The target, a DUF5082 domain-containing protein from Bacillota, presents a helical surface on which leucines and isoleucines lie among glutamates and lysines. A binder must cover the hydrophobic side chains without stranding the neighboring charges away from water or a partner. All structures and outcomes described here are computed, and none is measured.

Target sequence: MGVIDVANKKLLYLENLIGQIKEAEEYLVSLKNPALNNKKEVMSDIEIGIPTHFMGSGFFREEGHSRWHKVRLEEDLGIVGIQADIKELVENAVNDRITEMKDELRKSISKLEVDCHE

Starting binder sequence: SEEEEKELIKLLLRLLKLEYELFEGMENGEETDELKEELIEVIEDILEVFEDPEVREKAEEAMEVLREGGDNEESVEAVKEFYDFVSEKKKQQ

Backbone model:
Amino acid sequence: MGVIDVANKKLLYLENLIGQIKEAEEYLVSLKNPALNNKKEVMSDIEIGIPTHFMGSGFFREEGHSRWHKVRLEEDLGIVGIQADIKELVENAVNDRITEMKDELRKSISKLEVDCHE
Amino acid sequence: SEEEEKELIKLLLRLLKLEYELFEGMENGEETDELKEELIEVIEDILEVFEDPEVREKAEEAMEVLREGGDNEESVEAVKEFYDFVSEKKKQQ
Repeated sequence: MGVIDVANKKLLYLENLIGQIKEAEEYLVSLKNPALNNKKEVMSDIEIGIPTHFMGSGFFREEGHSRWHKVRLEEDLGIVGIQADIKELVENAVNDRITEMKDELRKSISKLEVDCHE
Repeated sequence: SEEEEKELIKLLLRLLKLEYELFEGMENGEETDELKEELIEVIEDILEVFEDPEVREKAEEAMEVLREGGDNEESVEAVKEFYDFVSEKKKQQ
């Protein structure tokens, strides 16, 4: 692999890493600002998507494909009492990941500056 | 040429670094005027290496946002849009 090709791949890597950090931080903001229903109550339910193999039911054609099967824990399944714990778990995981990504970004930029220095 | 492409990649790396530092400064409430000046300088350096009328137009749009002292979110977005535009133009060569 040539020097320019390696540098281009490293640029793309950094671009993607920065995008992931921004996405993760935007998600945390959203997680901390729950919507309100028509009664001005916090909507605390959680929707979970599970990738599944979905078989089509068309009369002339049956085919399987992957899709996200989505369920709302309280509304669709009657599950209550765990939504706050799940939100906390996800928030903590996202925060830890952000710290990890920012550390990686700092090191990767510093290394690329040295490598790309004339 | 290979030398021009190497110089462009170096400038794009610096652009990415400064964009991220602007984003970080925005989130931390830090003063960002010096970063915006550095961003303008890098954008001008890119124009010297990558001569394309559409790149120049995008660069002037981004530098106008940076110079007007608009809020930092607008500035980060403008720099990102410029970076993406240059990257796409670079691929077409």

The starting binder is a 93-residue minibinder that lays helix 1 along the site, with helix 4 alongside. All substitutions are in the binder.

## Trial 1

Consider Tyr20His with Lys90Arg, which are predicted to make binding far worse. Binder Tyr20, in helix 1, rests against target Ile18, Ile21 and Leu105. Histidine keeps the latter two but loses Ile18, and its smaller, more polar ring probably suits this hydrophobic patch less well. In helix 4, Arg90 preserves the lysine's hydrogen bond to target Asn8, so position 20 is the likelier cause. The starting design is retained.

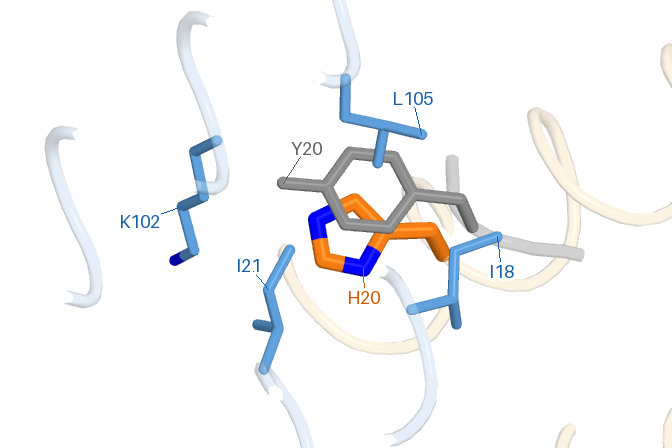
Tyr20His beside target Ile18, Ile21, Lys102 and Leu105, with the old side chain in gray, the new one in orange and target residues in blue. In every panel, a dashed line is a polar contact in that particular model; the text counts only contacts that most of the models share.

## Trial 2

If Lys10Leu and Lys91Met are introduced, the predicted verdict for binding is improvement. Binder Lys10 only grazes target Cys116, whereas leucine settles against Glu113, Cys116 and His117. A branched hydrocarbon can cover this patch without bringing a charge out of water. Position 91 has no persistent target contact as either residue, which suggests that Leu10 is responsible. Both substitutions are carried forward.

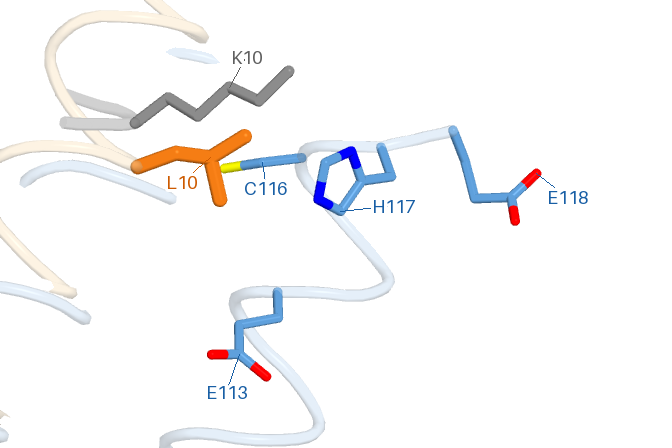
Lys10Leu near target Glu113, Cys116, His117 and Glu118.

## Trial 3

Looking at Leu10Lys, Glu19Trp, Tyr20Phe and Glu27His, the computed binding verdict is unfavorable. The restored binder Lys10 hydrogen-bonds to the backbone of target Cys116 but gives up Glu113 and His117. Trp19 trades a salt bridge with target Lys22 for contact with Ile18, while Phe20 loses target Ile18 and gains Lys102. His27 removes a like-charge pairing with target Glu25 but hardly reaches that residue. The lost packing and salt bridge may outweigh these gains, and the best design so far is unchanged.

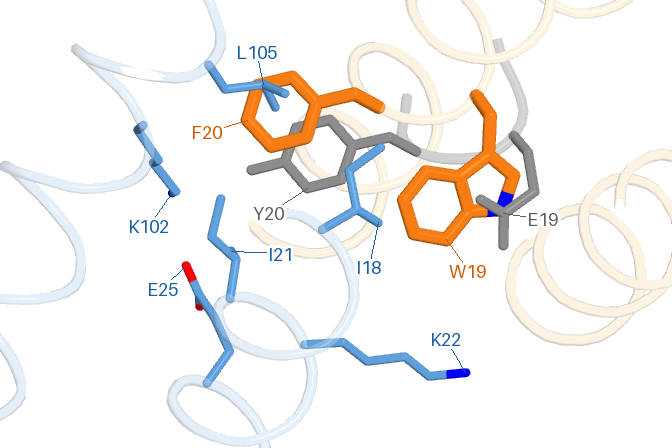
Tyr20Phe and Glu19Trp among target Ile18, Ile21, Lys22, Glu25, Lys102 and Leu105.

## Trial 4

Together, Leu13Asp, Glu24Arg, Lys80Tyr and Lys90Gln make the binder bind far worse in the prediction. The variant cannot be placed reliably on the target, so only the old contacts offer clues. Binder Leu13 lies among target Leu11, Ile109, Leu112 and Glu113, where aspartate would put a negative charge against hydrocarbon and another acid. The other substitutions replace the binder's salt-bridge partners for target Lys102 and Glu15 and its hydrogen-bond partner for Asn8. Any could contribute, and none is kept.

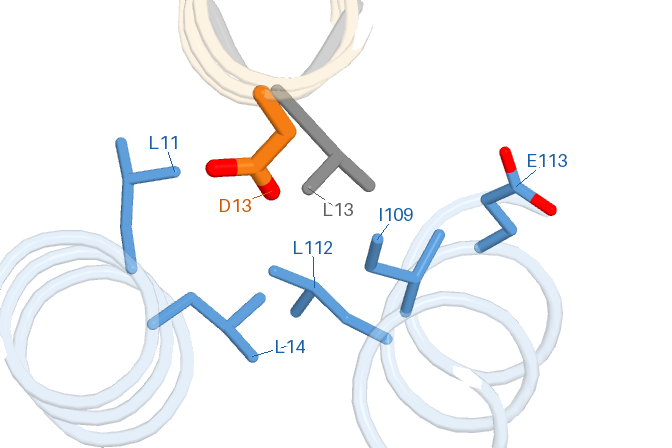
Leu13Asp laid onto the earlier design's pose, with target Leu11, Leu14, Ile109, Leu112 and Glu113.

## Trial 5

The next pair is Ile9Arg and Asp84Tyr, and it greatly hurts predicted binding. Binder Ile9 fits against target Ile4, Ala7 and Asn8, but the long, charged arginine only brushes Ala7, Leu11 and Cys116. The binder shifts, and its Glu2 and Lys6 leave target Ile4. Tyr84 replaces an acid near target Glu15 with a ring contacting target Leu12 and Glu15, which looks benign, so arginine is the more plausible problem. The pair is discarded.

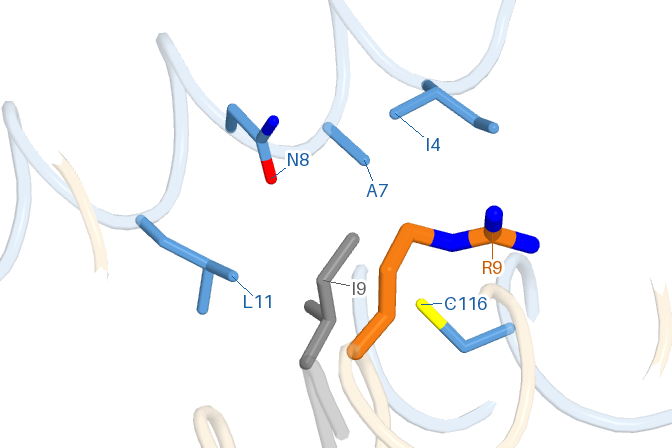
Ile9Arg near target Ile4, Ala7, Asn8, Leu11 and Cys116.

## Trial 6

Consider Leu13Ala, Glu27Met, Lys58Glu and Ser87Val, which together improve predicted binding. Binder Ala13 makes only light contact with target Leu11, Leu14 and Leu112, but binder Ile9 and Leu10 now both reach Leu112, perhaps because the smaller residue leaves room. Met27 removes a negative charge near target Glu25 and lies against Glu26 and Val29, turning a likely repulsion into packing. Positions 58, in helix 3, and 87, in helix 4, have no lasting target contact. The credit cannot be divided here, and all four substitutions enter the best design so far.

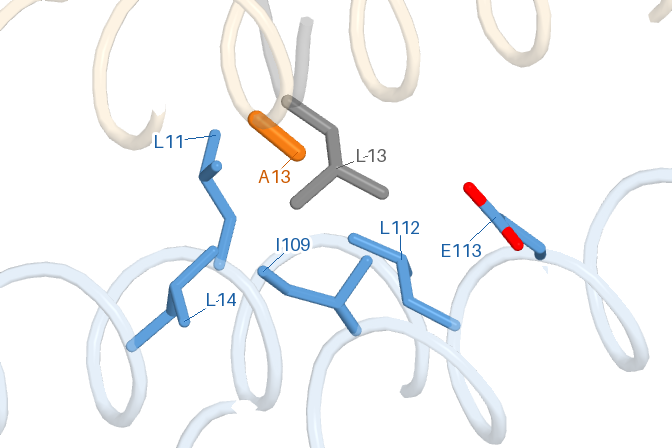
Leu13Ala among target Leu11, Leu14, Ile109, Leu112 and Glu113.

## Trial 7

If Ile9Phe and Leu12Met are introduced, the predicted result is severe impairment. Binder Phe9 retains target Ala7, Leu11 and Leu112 and adds Cys116, while Met12 still meets target Leu11. However, binder Glu2 and Lys6 lose target Ile4, and binder Leu10 loses Leu112. The ring may be too bulky, gaining contact at its neighbors' expense. Neither substitution is kept.

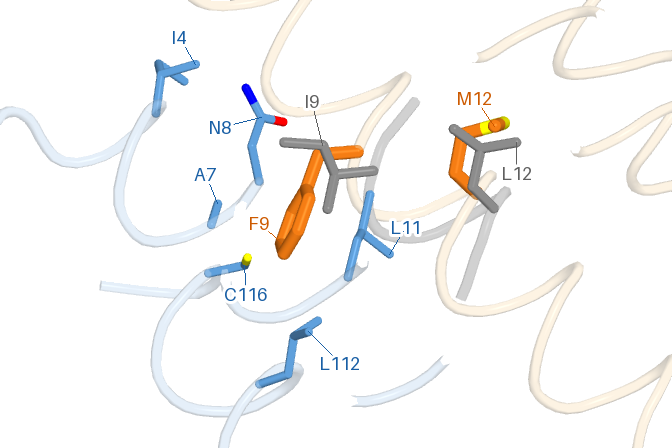
Ile9Phe and Leu12Met with target Ile4, Ala7, Asn8, Leu11, Leu112 and Cys116.

## Trial 8

Looking at Ile9His, Leu10Phe, Glu24Lys and Tyr83Trp, the computed binding verdict is strongly unfavorable. Binder His9 gains a hydrogen bond to target Asn8 but loses Leu112, and Phe10 loses target His117. Lys24 turns the salt bridge with target Lys102 into a meeting of positive charges. Trp83 adds contact with target Leu11 but lacks the tyrosine's hydrogen bond to Glu15. Binder Glu2 and Lys6 again leave target Ile4. With several plausible causes, the set is dropped without a single culprit.

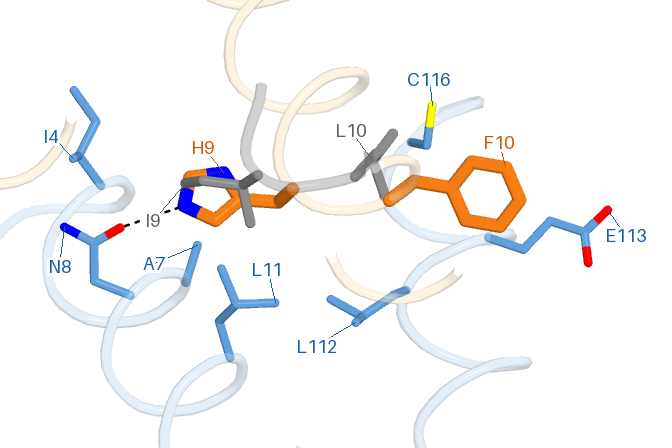
Ile9His and Leu10Phe with target Ile4, Ala7, Asn8, Leu11, Leu112, Glu113 and Cys116.

## Trial 9

Ala13Leu and Phe23Leu leave the binder predicted to bind about as well as before. Binder Leu13 regains target Ile109, Leu112 and Glu113, while binder Ile9 and Leu10 lose Leu112, suggesting alternative ways to cover one patch. Leu23 keeps target Lys22 but not Glu26. Unless the two effects cancel, alanine at position 13 was not essential to the earlier gain. The best design so far stays.

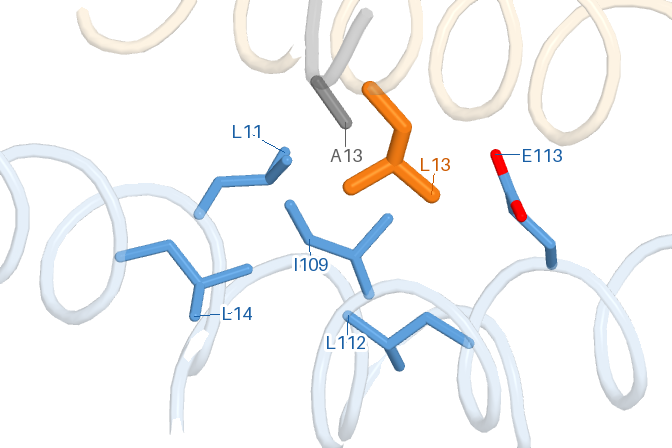
Ala13Leu beside target Leu11, Leu14, Ile109, Leu112 and Glu113.

## Trial 10

Turning to Leu16Val and Lys17Met, predicted binding barely changes. Binder position 16 moves its contact from target Leu14 and Glu15 to Ile18. Met17 keeps the lysine's contact with target Ile109 and adds Leu14 and Leu105, while binder Tyr20 loses its hydrogen bond to target Lys102. Hydrophobic coverage seems to be redistributed without net benefit, and the pair is not adopted.

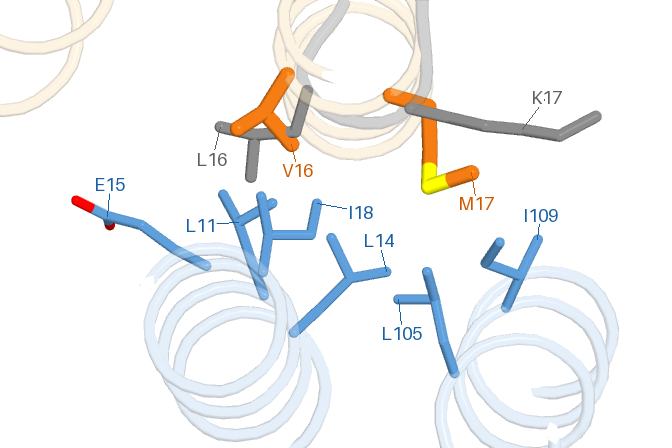
Lys17Met and Leu16Val with target Leu11, Leu14, Glu15, Ile18, Leu105 and Ile109.

## Trial 11

Consider Ile9Val with Glu19Tyr, which worsen predicted binding. Binder Val9, one carbon shorter than isoleucine, keeps target Ala7 and Leu112 but loses Leu11. Tyr19 contacts target Ile18 and Lys22 and hydrogen-bonds to the lysine, yet a neutral hydroxyl cannot reproduce the glutamate's salt bridge. Either loss could explain the outcome, and both original residues stay.

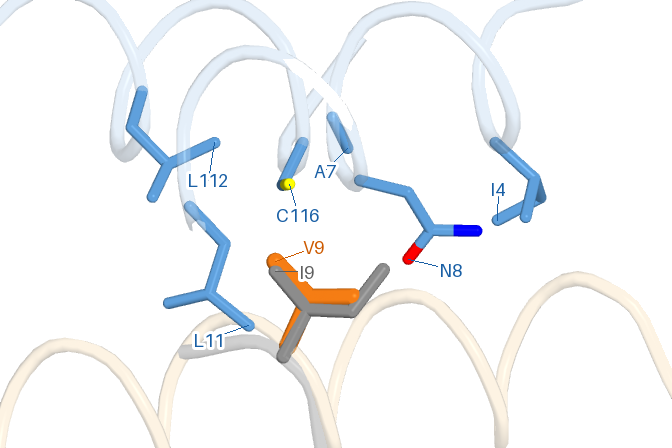
Ile9Val near target Ile4, Ala7, Asn8, Leu11, Leu112 and Cys116.

## Trial 12

If Glu5Gln, Tyr20Leu, Asn72Asp and Tyr83Phe are introduced, the predicted verdict is essentially no change. Binder Gln5 still meets target Ile4, and position 72 remains off the interface. Leu20 keeps target Ile18 and Ile21 but loses Leu105 and the hydrogen bonds to Glu25 and Lys102. Phe83 exchanges its hydrogen bond to target Glu15 for added contact with Leu11. Both tyrosine hydroxyls thus appear dispensable in this combination, where hydrophobic contact persists. The set is not carried forward.

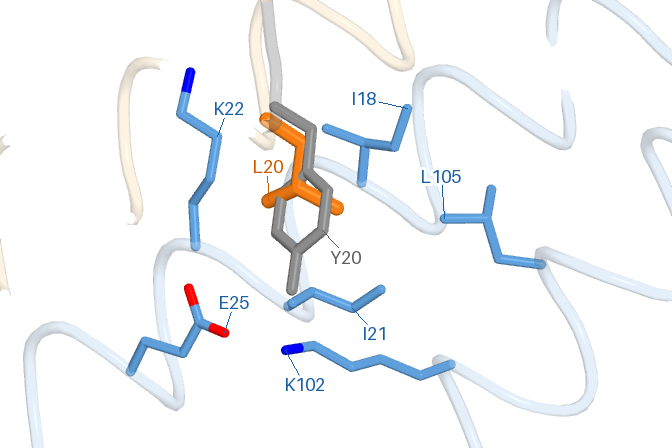
Tyr20Leu among target Ile18, Ile21, Lys22, Glu25, Lys102 and Leu105.

## Trial 13

Looking at Glu24Asp and Tyr83Arg, the computed binding verdict is unfavorable. Binder Asp24 keeps both the salt bridge to target Lys102 and the proximity to Glu25. Arg83 forms a salt bridge with target Glu15, but the ring's packing disappears, as does the bridge from binder Lys80 to that same glutamate. Arginine may simply displace an existing partner, although the shorter acid could also matter. Neither is kept.

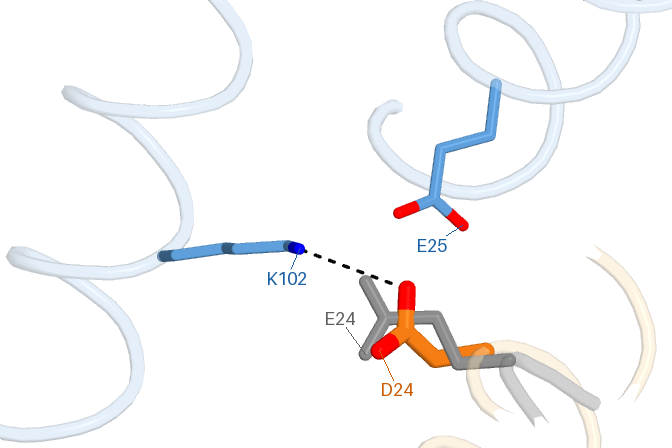
Glu24Asp beside target Glu25 and Lys102.

## Trial 14

With Glu2Met and Leu16Ile, the binder is predicted to bind much as before. Binder Met2 contacts target Ile4 as the glutamate does, so a more hydrophobic residue at this end of helix 1 brings no evident gain. Ile16, like valine, exchanges target Leu14 and Glu15 for Ile18, and binder Tyr20 again loses its hydrogen bond to target Lys102. The best design so far is unchanged.

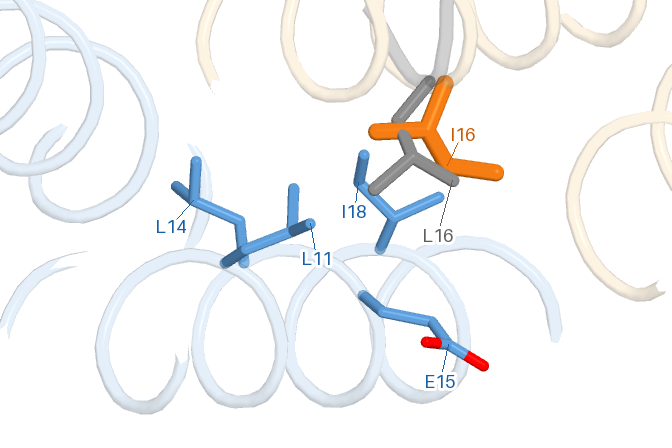
Leu16Ile with target Leu11, Leu14, Glu15 and Ile18.

## Trial 15

The next pair, Leu16Phe and Lys17Ile, hurts predicted binding. Binder Phe16 contacts target Glu15 and Ile18, leaving Leu14 to binder Ile17, which also keeps target Ile109. Farther along the helix, binder Tyr20 loses target Leu105 and its hydrogen bond to Lys102, and binder Met27 loses target Glu26. Since valine and isoleucine are tolerated at position 16, ring bulk may disturb the fit, though branching at position 17 could too. Both are discarded.

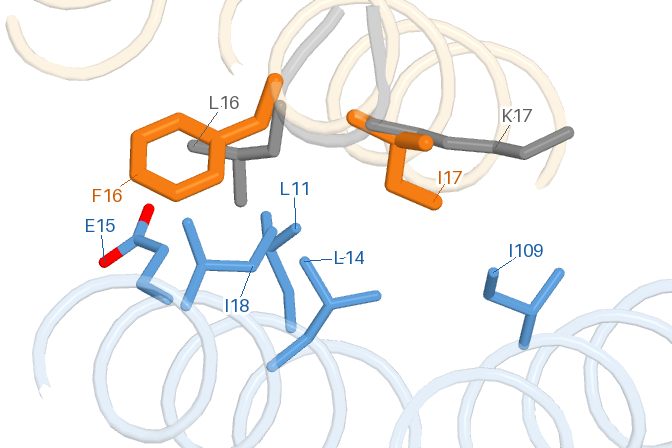
Leu16Phe and Lys17Ile with target Leu11, Leu14, Glu15, Ile18 and Ile109.

## Trial 16

Consider Glu19Ala and Phe23Asn, which worsen predicted binding. Binder Glu19 pairs with the charge of target Lys22, while binder Phe23 lies against Lys22 and Glu26. Neither shorter replacement maintains any target contact, so the lysine loses both its counter-charge and its nonpolar cover. That probably explains the decline, and the pair is not kept.

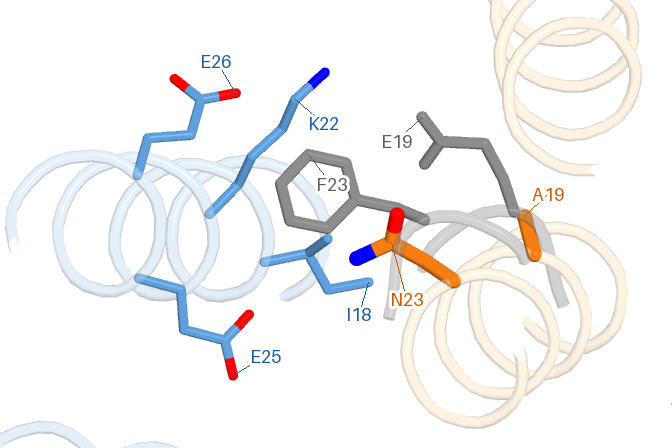
Phe23Asn and Glu19Ala near target Ile18, Lys22, Glu25 and Glu26.

## Trial 17

If Glu5Ile, Leu10Phe, Tyr20Trp and Lys80Arg are introduced, the predicted result is a large impairment. Binder Ile5 still contacts target Ile4, but Phe10 loses target Leu112 and His117. Trp20 retains the hydrophobic patch without the tyrosine's hydrogen bonds; leucine also lacks those, so any penalty here more likely reflects size. Arg80 scarcely reaches target Glu15, losing the lysine's salt bridge. These effects cannot be separated, and the set is dropped.

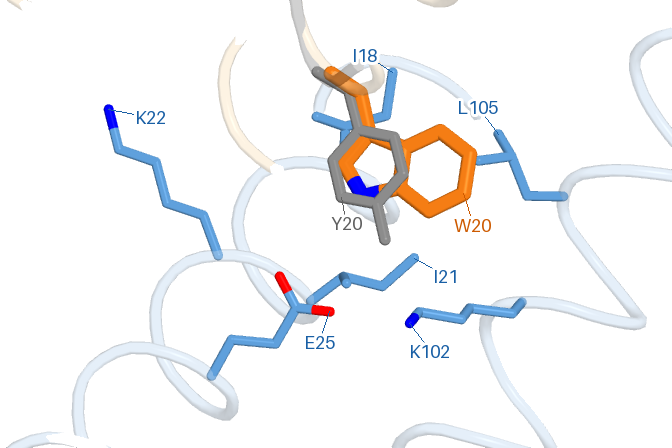
Tyr20Trp among target Ile18, Ile21, Lys22, Glu25, Lys102 and Leu105.

## Final design and target preferences

The best design overall comes from trial 6 and carries Lys10Leu, Leu13Ala, Glu27Met, Lys58Glu, Ser87Val and Lys91Met. Its interface is confidently modelled, and it is predicted to bind far better than the starting design.

Final binder sequence: SEEEEKELILLLARLLKLEYELFEGMMNGEETDELKEELIEVIEDILEVFEDPEVREEAEEAMEVLREGGDNEESVEAVKEFYDFVVEKKMQQ

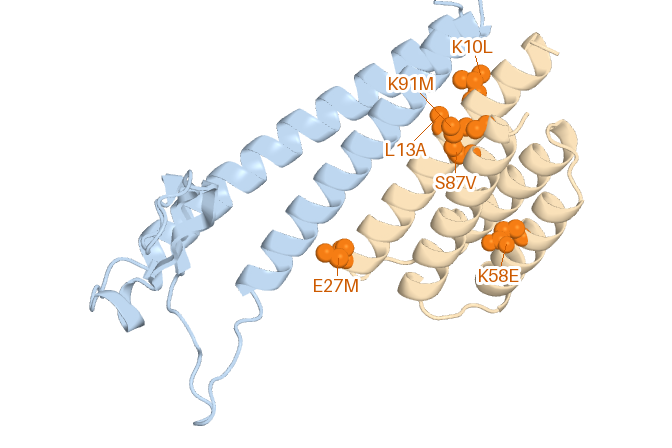
The whole final complex, with the target in pale blue, the binder in pale orange and side chains that differ from the start as orange spheres.

Because substitutions always come in groups, preferences at single positions are inferences. The predictions favor a row of moderately sized hydrophobic residues along binder helix 1: isoleucine at position 9 against target Ala7, Leu11 and Leu112, and leucine at 10 against target Leu112, Glu113, Cys116 and His117. Binder position 13 accepts alanine or leucine, 16 a branched aliphatic residue, and 20 tyrosine or leucine over target Ile18 and Ile21. Phenylalanine or leucine at binder position 23 covers target Lys22, and methionine at 27 reaches target Val29.

Around this row, the predictions favor complementary charges, with binder Glu19 facing target Lys22, binder Glu24 facing target Lys102, and binder Lys80 facing target Glu15, which tyrosine or phenylalanine at binder position 83 also covers. They disfavor charged or polar replacements at binder positions 9, 10 and 13, aromatic rings at 9, 10 and 16, histidine or tryptophan at 20, and trading an established salt bridge for extra bulk.